Side-chain changes in a nanobody against a DUF559 domain-containing protein

The target, a DUF559 domain-containing protein from Sphingomonadales: MRRDMPEPERRLWQELRGSRLGGFKFRRQVVIGNRIVDFFCPAKGLVIEVDGDTHDPEEDTKRDMAMFRDHAFTTLRFTNHQVIRNLDGVLEKLKSVLDETADRWPSGSNHHPQTPSSEEEGAF

The starting nanobody (VHH): QLQLVESGGGLVQAGGSLRLSCTASGSATMMGWFRQGPGKEREFVAVIDVGSGKTYYVDSVKGRFTISRDNAKNTLYLQMNSLKSEDTAVYYCAALRYNGGYQAYWGKGTRVTVSS

A model of the two together, with the target as the first chain:
């Protein structure tokens, strides 16, 4: 496991950790099925990906649709540029999506992804 | 914000039919149905790609359920035939809207109970 996150991921994680964004818990580097995703909000079933400039939009679409089909989880993507240059806009968009999204498990349900390694000491 | 309103749920005898409807307040890239049975996780039932019209079904409902959409009314349908007791669930309408990534919108659900 790498000690350091890329700069864009580190900046975003600093705002998400400790439930800082609206009280929503996020985890980082979460295993869902056979994938590892950058960030995940278990209560909302929301995957967050911070994409580099070389991402393939068609492959991203296939992966995001499979995430929805297989797990009922949705994916919100931000570019490195958005996170570095407009973090406030990223957080505003993310907060809006979180507020609009219904919780994934009703009261008394325990169905959510396996426990990830998102809070381990590698997070800075 | 996209709002989804389901209707058409109810109590039906095994072997019977029901049609669920879902009216959306705006456009979506994909629309579909999920269901959650007693003590089970929410599971995929059917989805339609709004642009292409292509449909996908979970194996357990193939040949029995048909998803369709009325584009003019922005209404999604699920025709459920040959219902079985294992189809008993709360059925949720879902829509995906693309805006830099997919955002999911969910209805409140409509209950389907299949009695033997």
């Amino acid at each position: 496991m790498r000690r350091d996150m890329p700069e864009p991921e580190r900046r975003l994680w600093q705002e998400l950790r400790g439930s800082r964004l609206g009280g929503f818990k996020f985890r980082r580097q979460v295993v869902i099925g056979n994938r590892i995703v950058d960030f995940f909000c278990p209560a909302k079933g929301l995957v967050i990906e911070v994409d580099g400039d070389t991402h393939d939009p068609e492959e991203d679409t296939k992966r995001d649709m499979a995430m929805f089909r297989d797990h009922a989880f949705t994916t919100l993507r931000f570019t490195n540029h958005q996170v570095i240059r407009n973090l406030d806009g990223v957080l505003e968009k993310l907060k809006s999506v979180l507020d609009e999204t219904a919780d994934r498990w009703p009261s008394g349900s325990n169905h959510h992804p396996q426990t990830p390694s998102s809070e381990e000491e590698g997070a800075f | 914000q996209l709002q989804l309103v389901e209707s058409g749920g109810g109590l039906v005898q095994a072997g019977g039919s029901l049609r669920l409807s879902c009216t959306a307040s705006g456009s979506a890239t994909m629309m579909g149905w999920f269901r959650q049975g007693p003590g089970k996780e929410r599971e995929f039932v059917a989805v339609i790609d709004v642009g292409s019209g292509k449909t996908y079904y979970v194996d357990s409902v193939k040949g029995r359920f048909t998803i369709s959409r009325d584009n003019a009314k922005n209404t999604l349908y699920l025709q459920m035939n040959s219902l079985k007791s294992e189809d008993t669930a709360v059925y949720y309408c879902a829509a995906l809207r693309y805006n830099g990534g997919y955002q999911a919108y969910w209805g409140k659900g409509t209950r389907v109970t299949v009695s033997s």

The site combined a target helix carrying Thr61, Asp64, Met65, Phe68 and Arg69, a loop at Ala72, and a strand carrying Thr74 and Thr75. The binder met it with Met30, framework residues including Phe34, Phe44 and Trp106, and its third complementarity-determining region (CDR3). Numbering is sequential along each chain and follows no antibody scheme.

All structures and outcomes were computed, not measured. Each mutant was made from, and compared with, the best sequence so far, called the working design.

With phenylalanine in place of the binder's Leu96, the mutant was predicted to perform worse than the starting design. This CDR3 leucine had rested against target Phe68, and the mutant had no reliable pose. A rigid ring may have fitted poorly beside the helix.

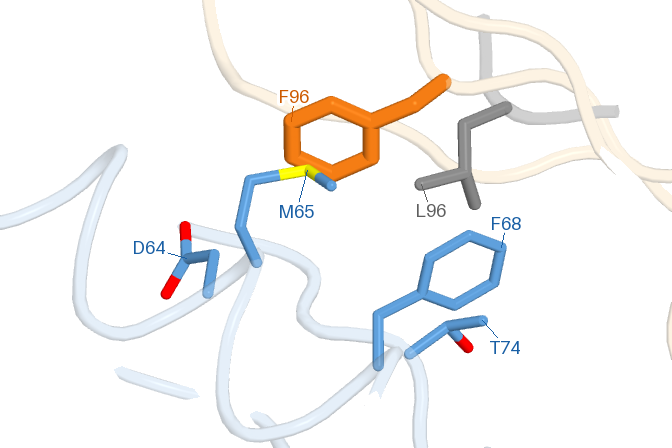
Phenylalanine (orange) in place of binder Leu96 (gray), with target Asp64, Met65, Phe68 and Thr74 in blue. Here and below, any dashes link polar atoms that lie close in one sampled model; the text goes by what most predictions agree on, which may be fewer bonds.

Lysine in place of the binder's Tyr102 decreased predicted affinity. From CDR3, the tyrosine had lain against target Thr61, Asp64 and Met65 while its backbone hydrogen-bonded to that of target Thr75. The mutant could not be placed with confidence, perhaps because a flexible, charged chain could not replace the ring's broad surface.

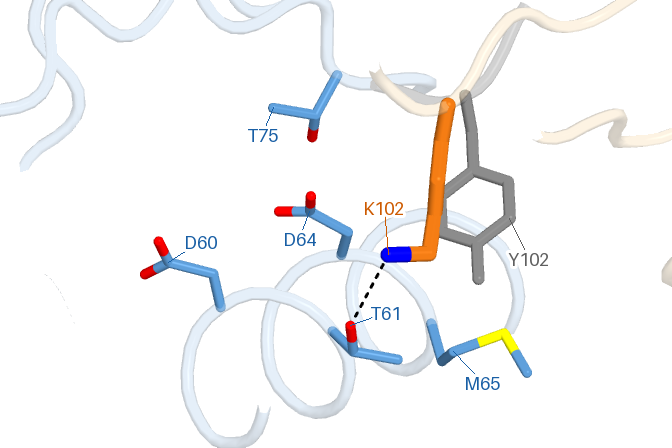
Lysine in place of binder Tyr102, with target Thr61, Asp64, Met65 and Thr75.

With lysine in place of the binder's Tyr105, predicted affinity rose far above that of the working design. The tyrosine, at the end of CDR3, had no lasting target contact, whereas lysine formed a salt bridge with target Glu100. The pose shifted: binder Met30 reached target Phe68, binder Phe34 reached target His71, and binder Arg42 hydrogen-bonded to the backbone of target Arg104, while binder Trp106 left Phe68. Both the charge pair and the new seating may have helped. This mutant became the working design.

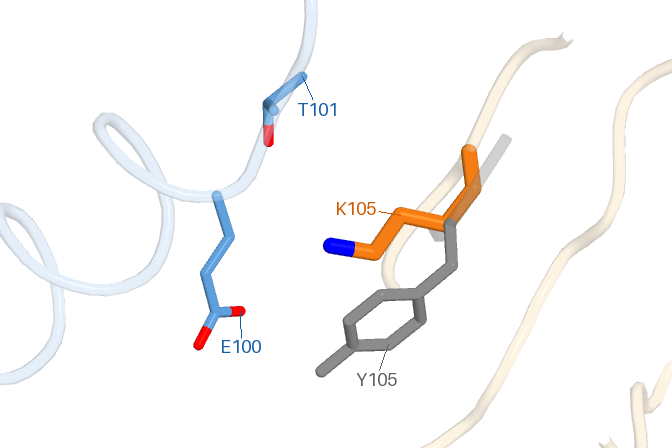
Lysine in place of binder Tyr105, with target Glu100 and Thr101.

When phenylalanine in place of the binder's Leu96 was tried on this new background, computed affinity declined sharply. The leucine now touched both Met65 and Phe68 of the target, and its replacement again left no dependable pose. The shifted interface apparently still could not accommodate a ring here.

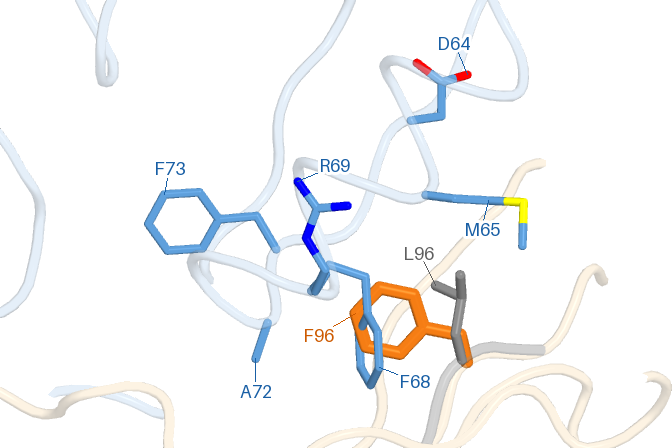
Phenylalanine in place of binder Leu96, laid onto the earlier design's pose, with target Met65, Phe68 and Ala72.

Lysine in place of the binder's Thr55 was predicted to be inconsequential. Neither side chain, at the end of the second binding loop, made steady contact with the target, which probably explains the tolerance. Binder Thr29 gained contact with target Met65, but the mutation was not kept.

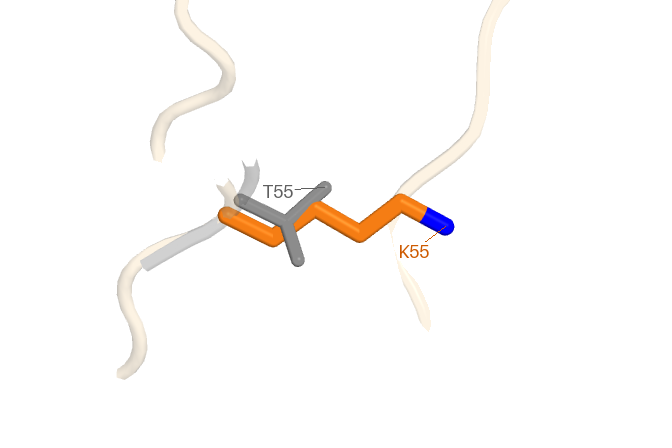
Lysine in place of binder Thr55, with no target residue close enough to draw.

With asparagine in place of Gln103, the binder was predicted to hold the target far less firmly. This CDR3 glutamine had leaned on target Thr74, and no trustworthy pose emerged for the mutant. Asparagine keeps the amide but is a carbon shorter, so reach may have mattered.

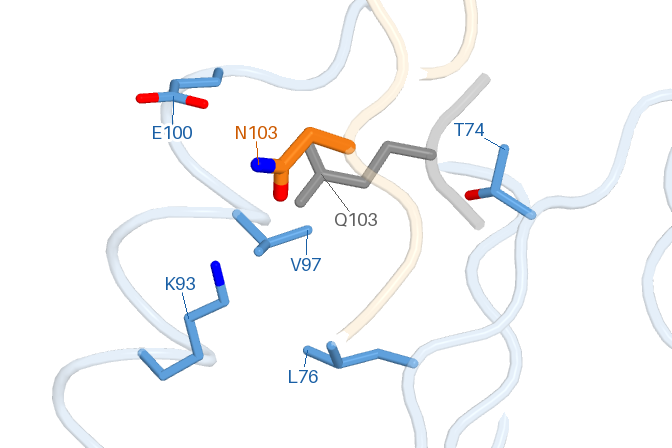
Asparagine in place of binder Gln103, with target Thr74, Val97 and Glu100.

The mutant with valine in place of the binder's Leu96 performed far worse than the working design in the predictions, and its pose was uncertain. Valine is shorter and branches nearer the backbone, so it may not have spanned target Met65 and Phe68 as leucine had. Together with phenylalanine, it suggested that shape mattered here beyond hydrophobicity alone.

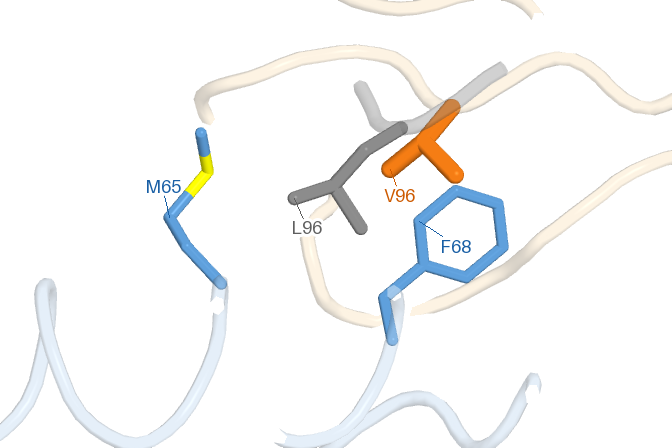
Valine in place of binder Leu96, with target Met65 and Phe68.

Modelled affinity decreased steeply with methionine in place of the binder's Ala94. The alanine, at the base of CDR3, had sat against target Phe68, and the mutant lacked a convincing pose. Where a methyl group already reached the target, a long side chain probably had too little room.

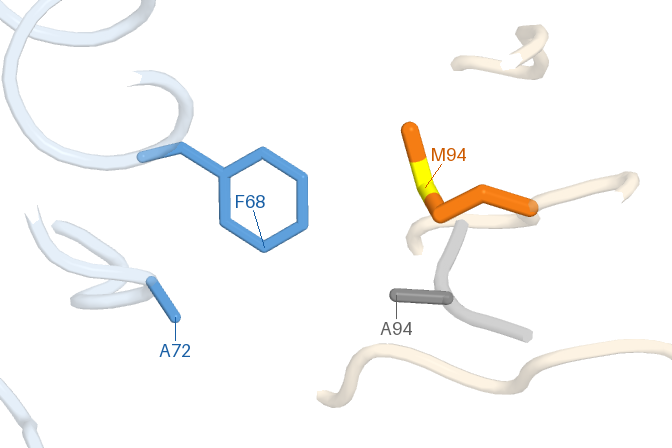
Methionine in place of binder Ala94, with target Phe68 and Ala72.

With isoleucine in place of the binder's Ala95, predicted affinity stayed about level. Both residues only grazed target Phe68, suggesting that the added bulk lay mostly outside the interface. Binder Arg42 lost its hydrogen bond to target Arg104, and binder Tyr102 lost contact with target Met65, at no evident cost. The working design kept alanine.

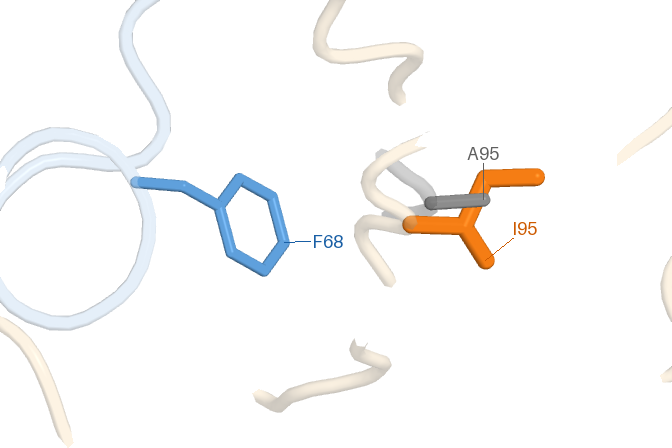
Isoleucine in place of binder Ala95, with target Phe68.

For glutamate in place of the binder's Met31, computed affinity declined greatly. The methionine, just beyond the first binding loop, had only brushed target Phe68, and glutamate made no steady contact. Binder Phe34, Tyr102 and Gln103 lost contact with target His71, Met65 and Thr74, respectively. Gains elsewhere, including a salt bridge from binder Glu41 to target Arg104, did not compensate. This position usually faces a nanobody's core, so a buried charge may have disturbed the binding surface from within.

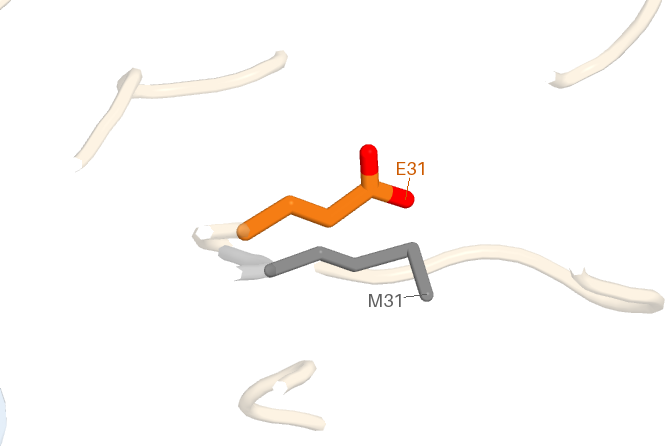
Glutamate in place of binder Met31, with no target residue close enough to draw.

Phenylalanine in place of the binder's Gln103 was predicted to be strongly detrimental. Glutamine had met target Thr74, whereas the mutant could not be reliably positioned. Since both a shorter amide and a bulky ring fared badly, the position seemed to suit a long, slender, polar side chain.

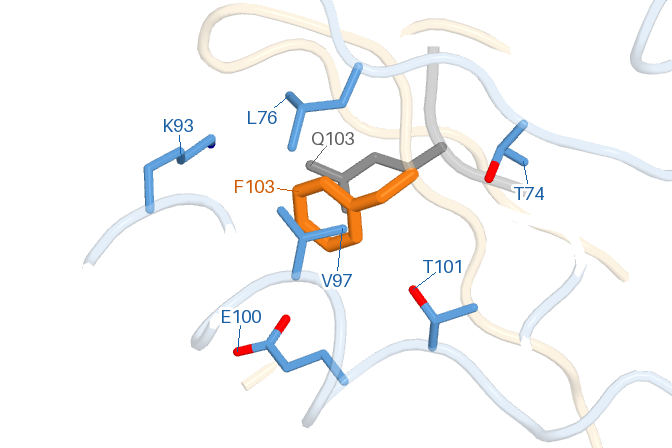
Phenylalanine in place of binder Gln103, with target Thr74, Leu76, Val97 and Glu100.

With tryptophan in place of Tyr56, the binder was expected to hold the target about as firmly. Just past the second binding loop, either ring lay against target Arg69. Aromatic faces pair well with arginine, and the larger one apparently added nothing. Tyrosine was retained.

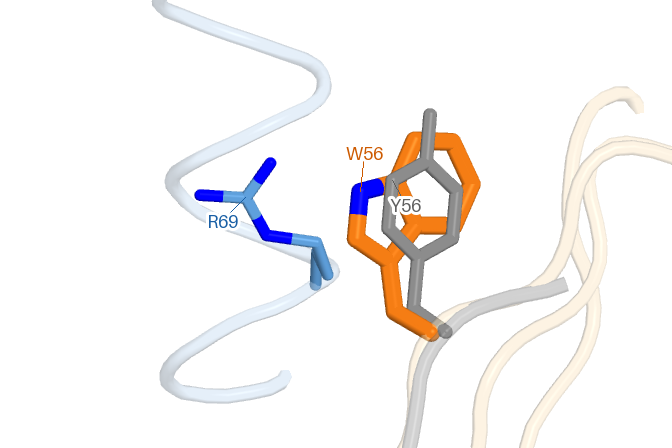
Tryptophan in place of binder Tyr56, with target Arg69.

The mutant with threonine in place of the binder's Tyr102 was predicted to perform far worse. Threonine only skimmed target Asp64, Thr75 and Leu76, without the tyrosine's helix packing or backbone hydrogen bond. The pose shifted, and the losses included binder Leu96 against target Met65 and a hydrogen bond from the backbone of binder Asn99 to target Lys93. Threonine was probably too small to link helix and strand.

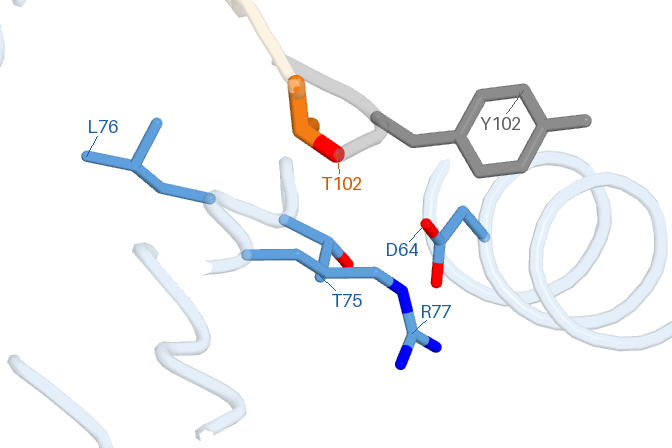
Threonine in place of binder Tyr102, with the old binder laid onto the new pose beside target Asp64, Thr75 and Leu76.

Predicted affinity decreased markedly with phenylalanine in place of the binder's Tyr102. The ring still met target Asp64, but not Thr61 or Met65, and the backbone bond to Thr75 disappeared. In the shifted pose, binder Gln103 and Ala104 lost their links to target Thr74, although binder Lys105 gained a hydrogen bond to the backbone of target Glu100. The hydroxyl seemed important, yet it had no identified hydrogen bond to the target, so the contacts did not fully explain why.

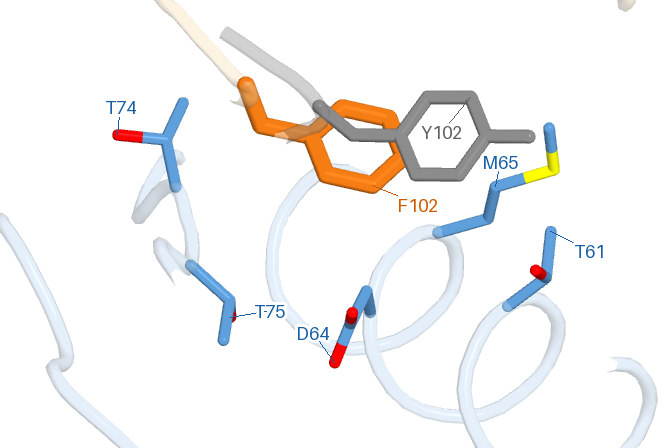
Phenylalanine in place of binder Tyr102, with target Thr61, Asp64, Met65 and Thr75.

With threonine in place of the binder's Ala104, expected affinity sank far below that of the working design. This CDR3 alanine had nestled against target Phe68 and Phe73, its backbone hydrogen-bonded to target Thr74. The mutant gave no clear pose, plausibly because a branched side chain crowded this close approach.

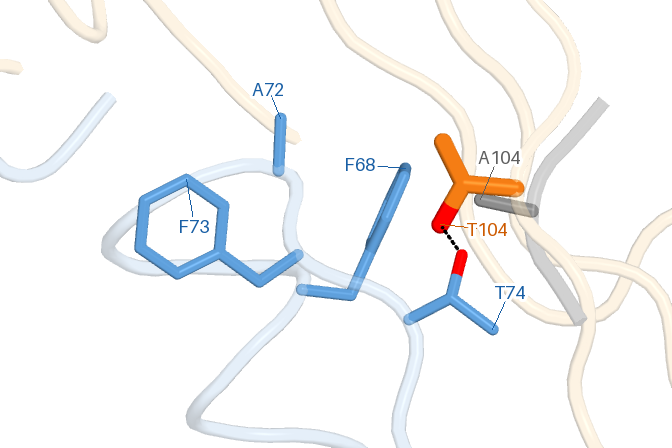
Threonine in place of binder Ala104, with target Phe68, Phe73 and Thr74.

For aspartate in place of the binder's Tyr102, modelled affinity declined severely, and the pose was unresolved. Aspartate removed the ring that had covered target Thr61, Asp64 and Met65, and its charge may also have been repelled by Asp64.

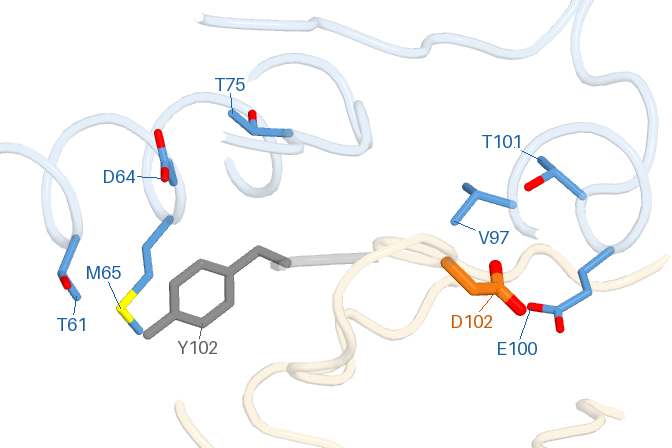
Aspartate in place of binder Tyr102, laid onto the earlier design's pose, with target Thr61, Asp64, Met65 and Thr75.

Aspartate in place of the binder's Tyr56 was predicted to be detrimental. It exchanged ring packing on target Arg69 for a salt bridge, and the pose moved. Binder Asn99 hydrogen-bonded to target Lys93 and binder Trp106 regained target Phe68, but the contacts that binder Met30, Phe34 and Arg42 had acquired with Lys105 were lost. The charge pair apparently did not repay the lost packing.

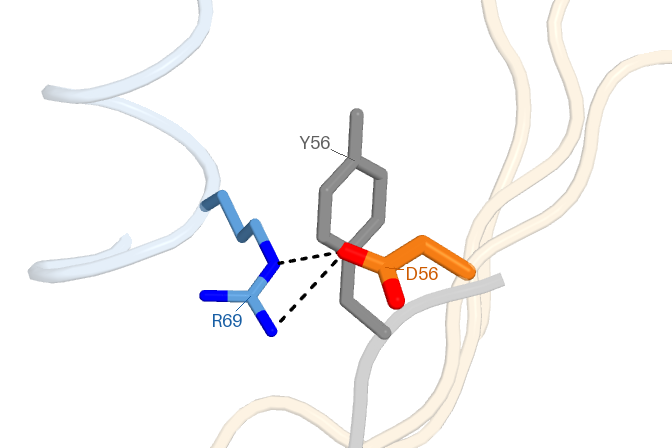
Aspartate in place of binder Tyr56, with target Arg69.

With phenylalanine in place of Gly101, the binder was predicted to hold the target more firmly. This CDR3 glycine had scarcely reached target Thr75 and Leu76. The ring settled against target Thr74, Leu76, Lys93 and Val97, probably burying nonpolar surface between the strand and a second helix. Binder Gln103 gained a hydrogen bond to target Glu100, while the backbone of binder Asn99 lost its bond to target Lys93. The mutation was kept.

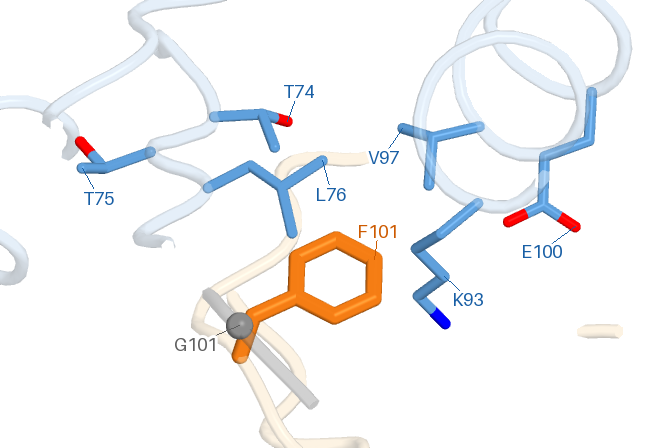
Phenylalanine in place of binder Gly101, with target Thr74, Leu76, Lys93 and Val97.

The best design overall carried Phe101 and Lys105, had a confidently modelled interface, and was predicted to bind far better than the start: QLQLVESGGGLVQAGGSLRLSCTASGSATMMGWFRQGPGKEREFVAVIDVGSGKTYYVDSVKGRFTISRDNAKNTLYLQMNSLKSEDTAVYYCAALRYNGFYQAKWGKGTRVTVSS

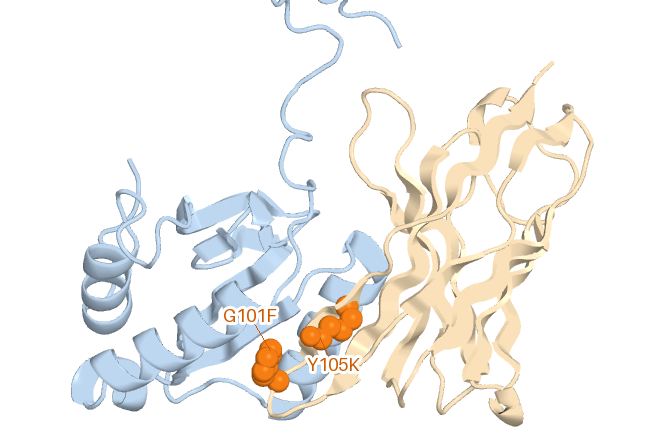
The final complex, with the target pale blue, the binder pale orange, and binder Phe101 and Lys105 as orange spheres.

Against this target, the predictions favored a CDR3 that fitted closely around target Phe68 and hydrogen-bonded through its backbone to the strand at Thr74 and Thr75. On the binder, that meant small alanines at 94 and 104, leucine at 96, tyrosine at 102 and glutamine at 103. An aromatic ring at 101 extended the interface toward target Leu76 and Val97. Lysine at 105 gave the largest predicted gain, although its salt bridge to target Glu100 was not among the final model's main contacts. Binder Met30, Phe34, Arg42, Val47 and Trp106 supplied the surrounding contacts, and either tyrosine or tryptophan at 56 suited target Arg69.

The predictions disfavored added bulk at binder positions 94 and 104, a shorter chain or a ring at 96 and 103, and negative charge at 31 and 56. They also disfavored every replacement tried for binder Tyr102, even one that removed only its hydroxyl.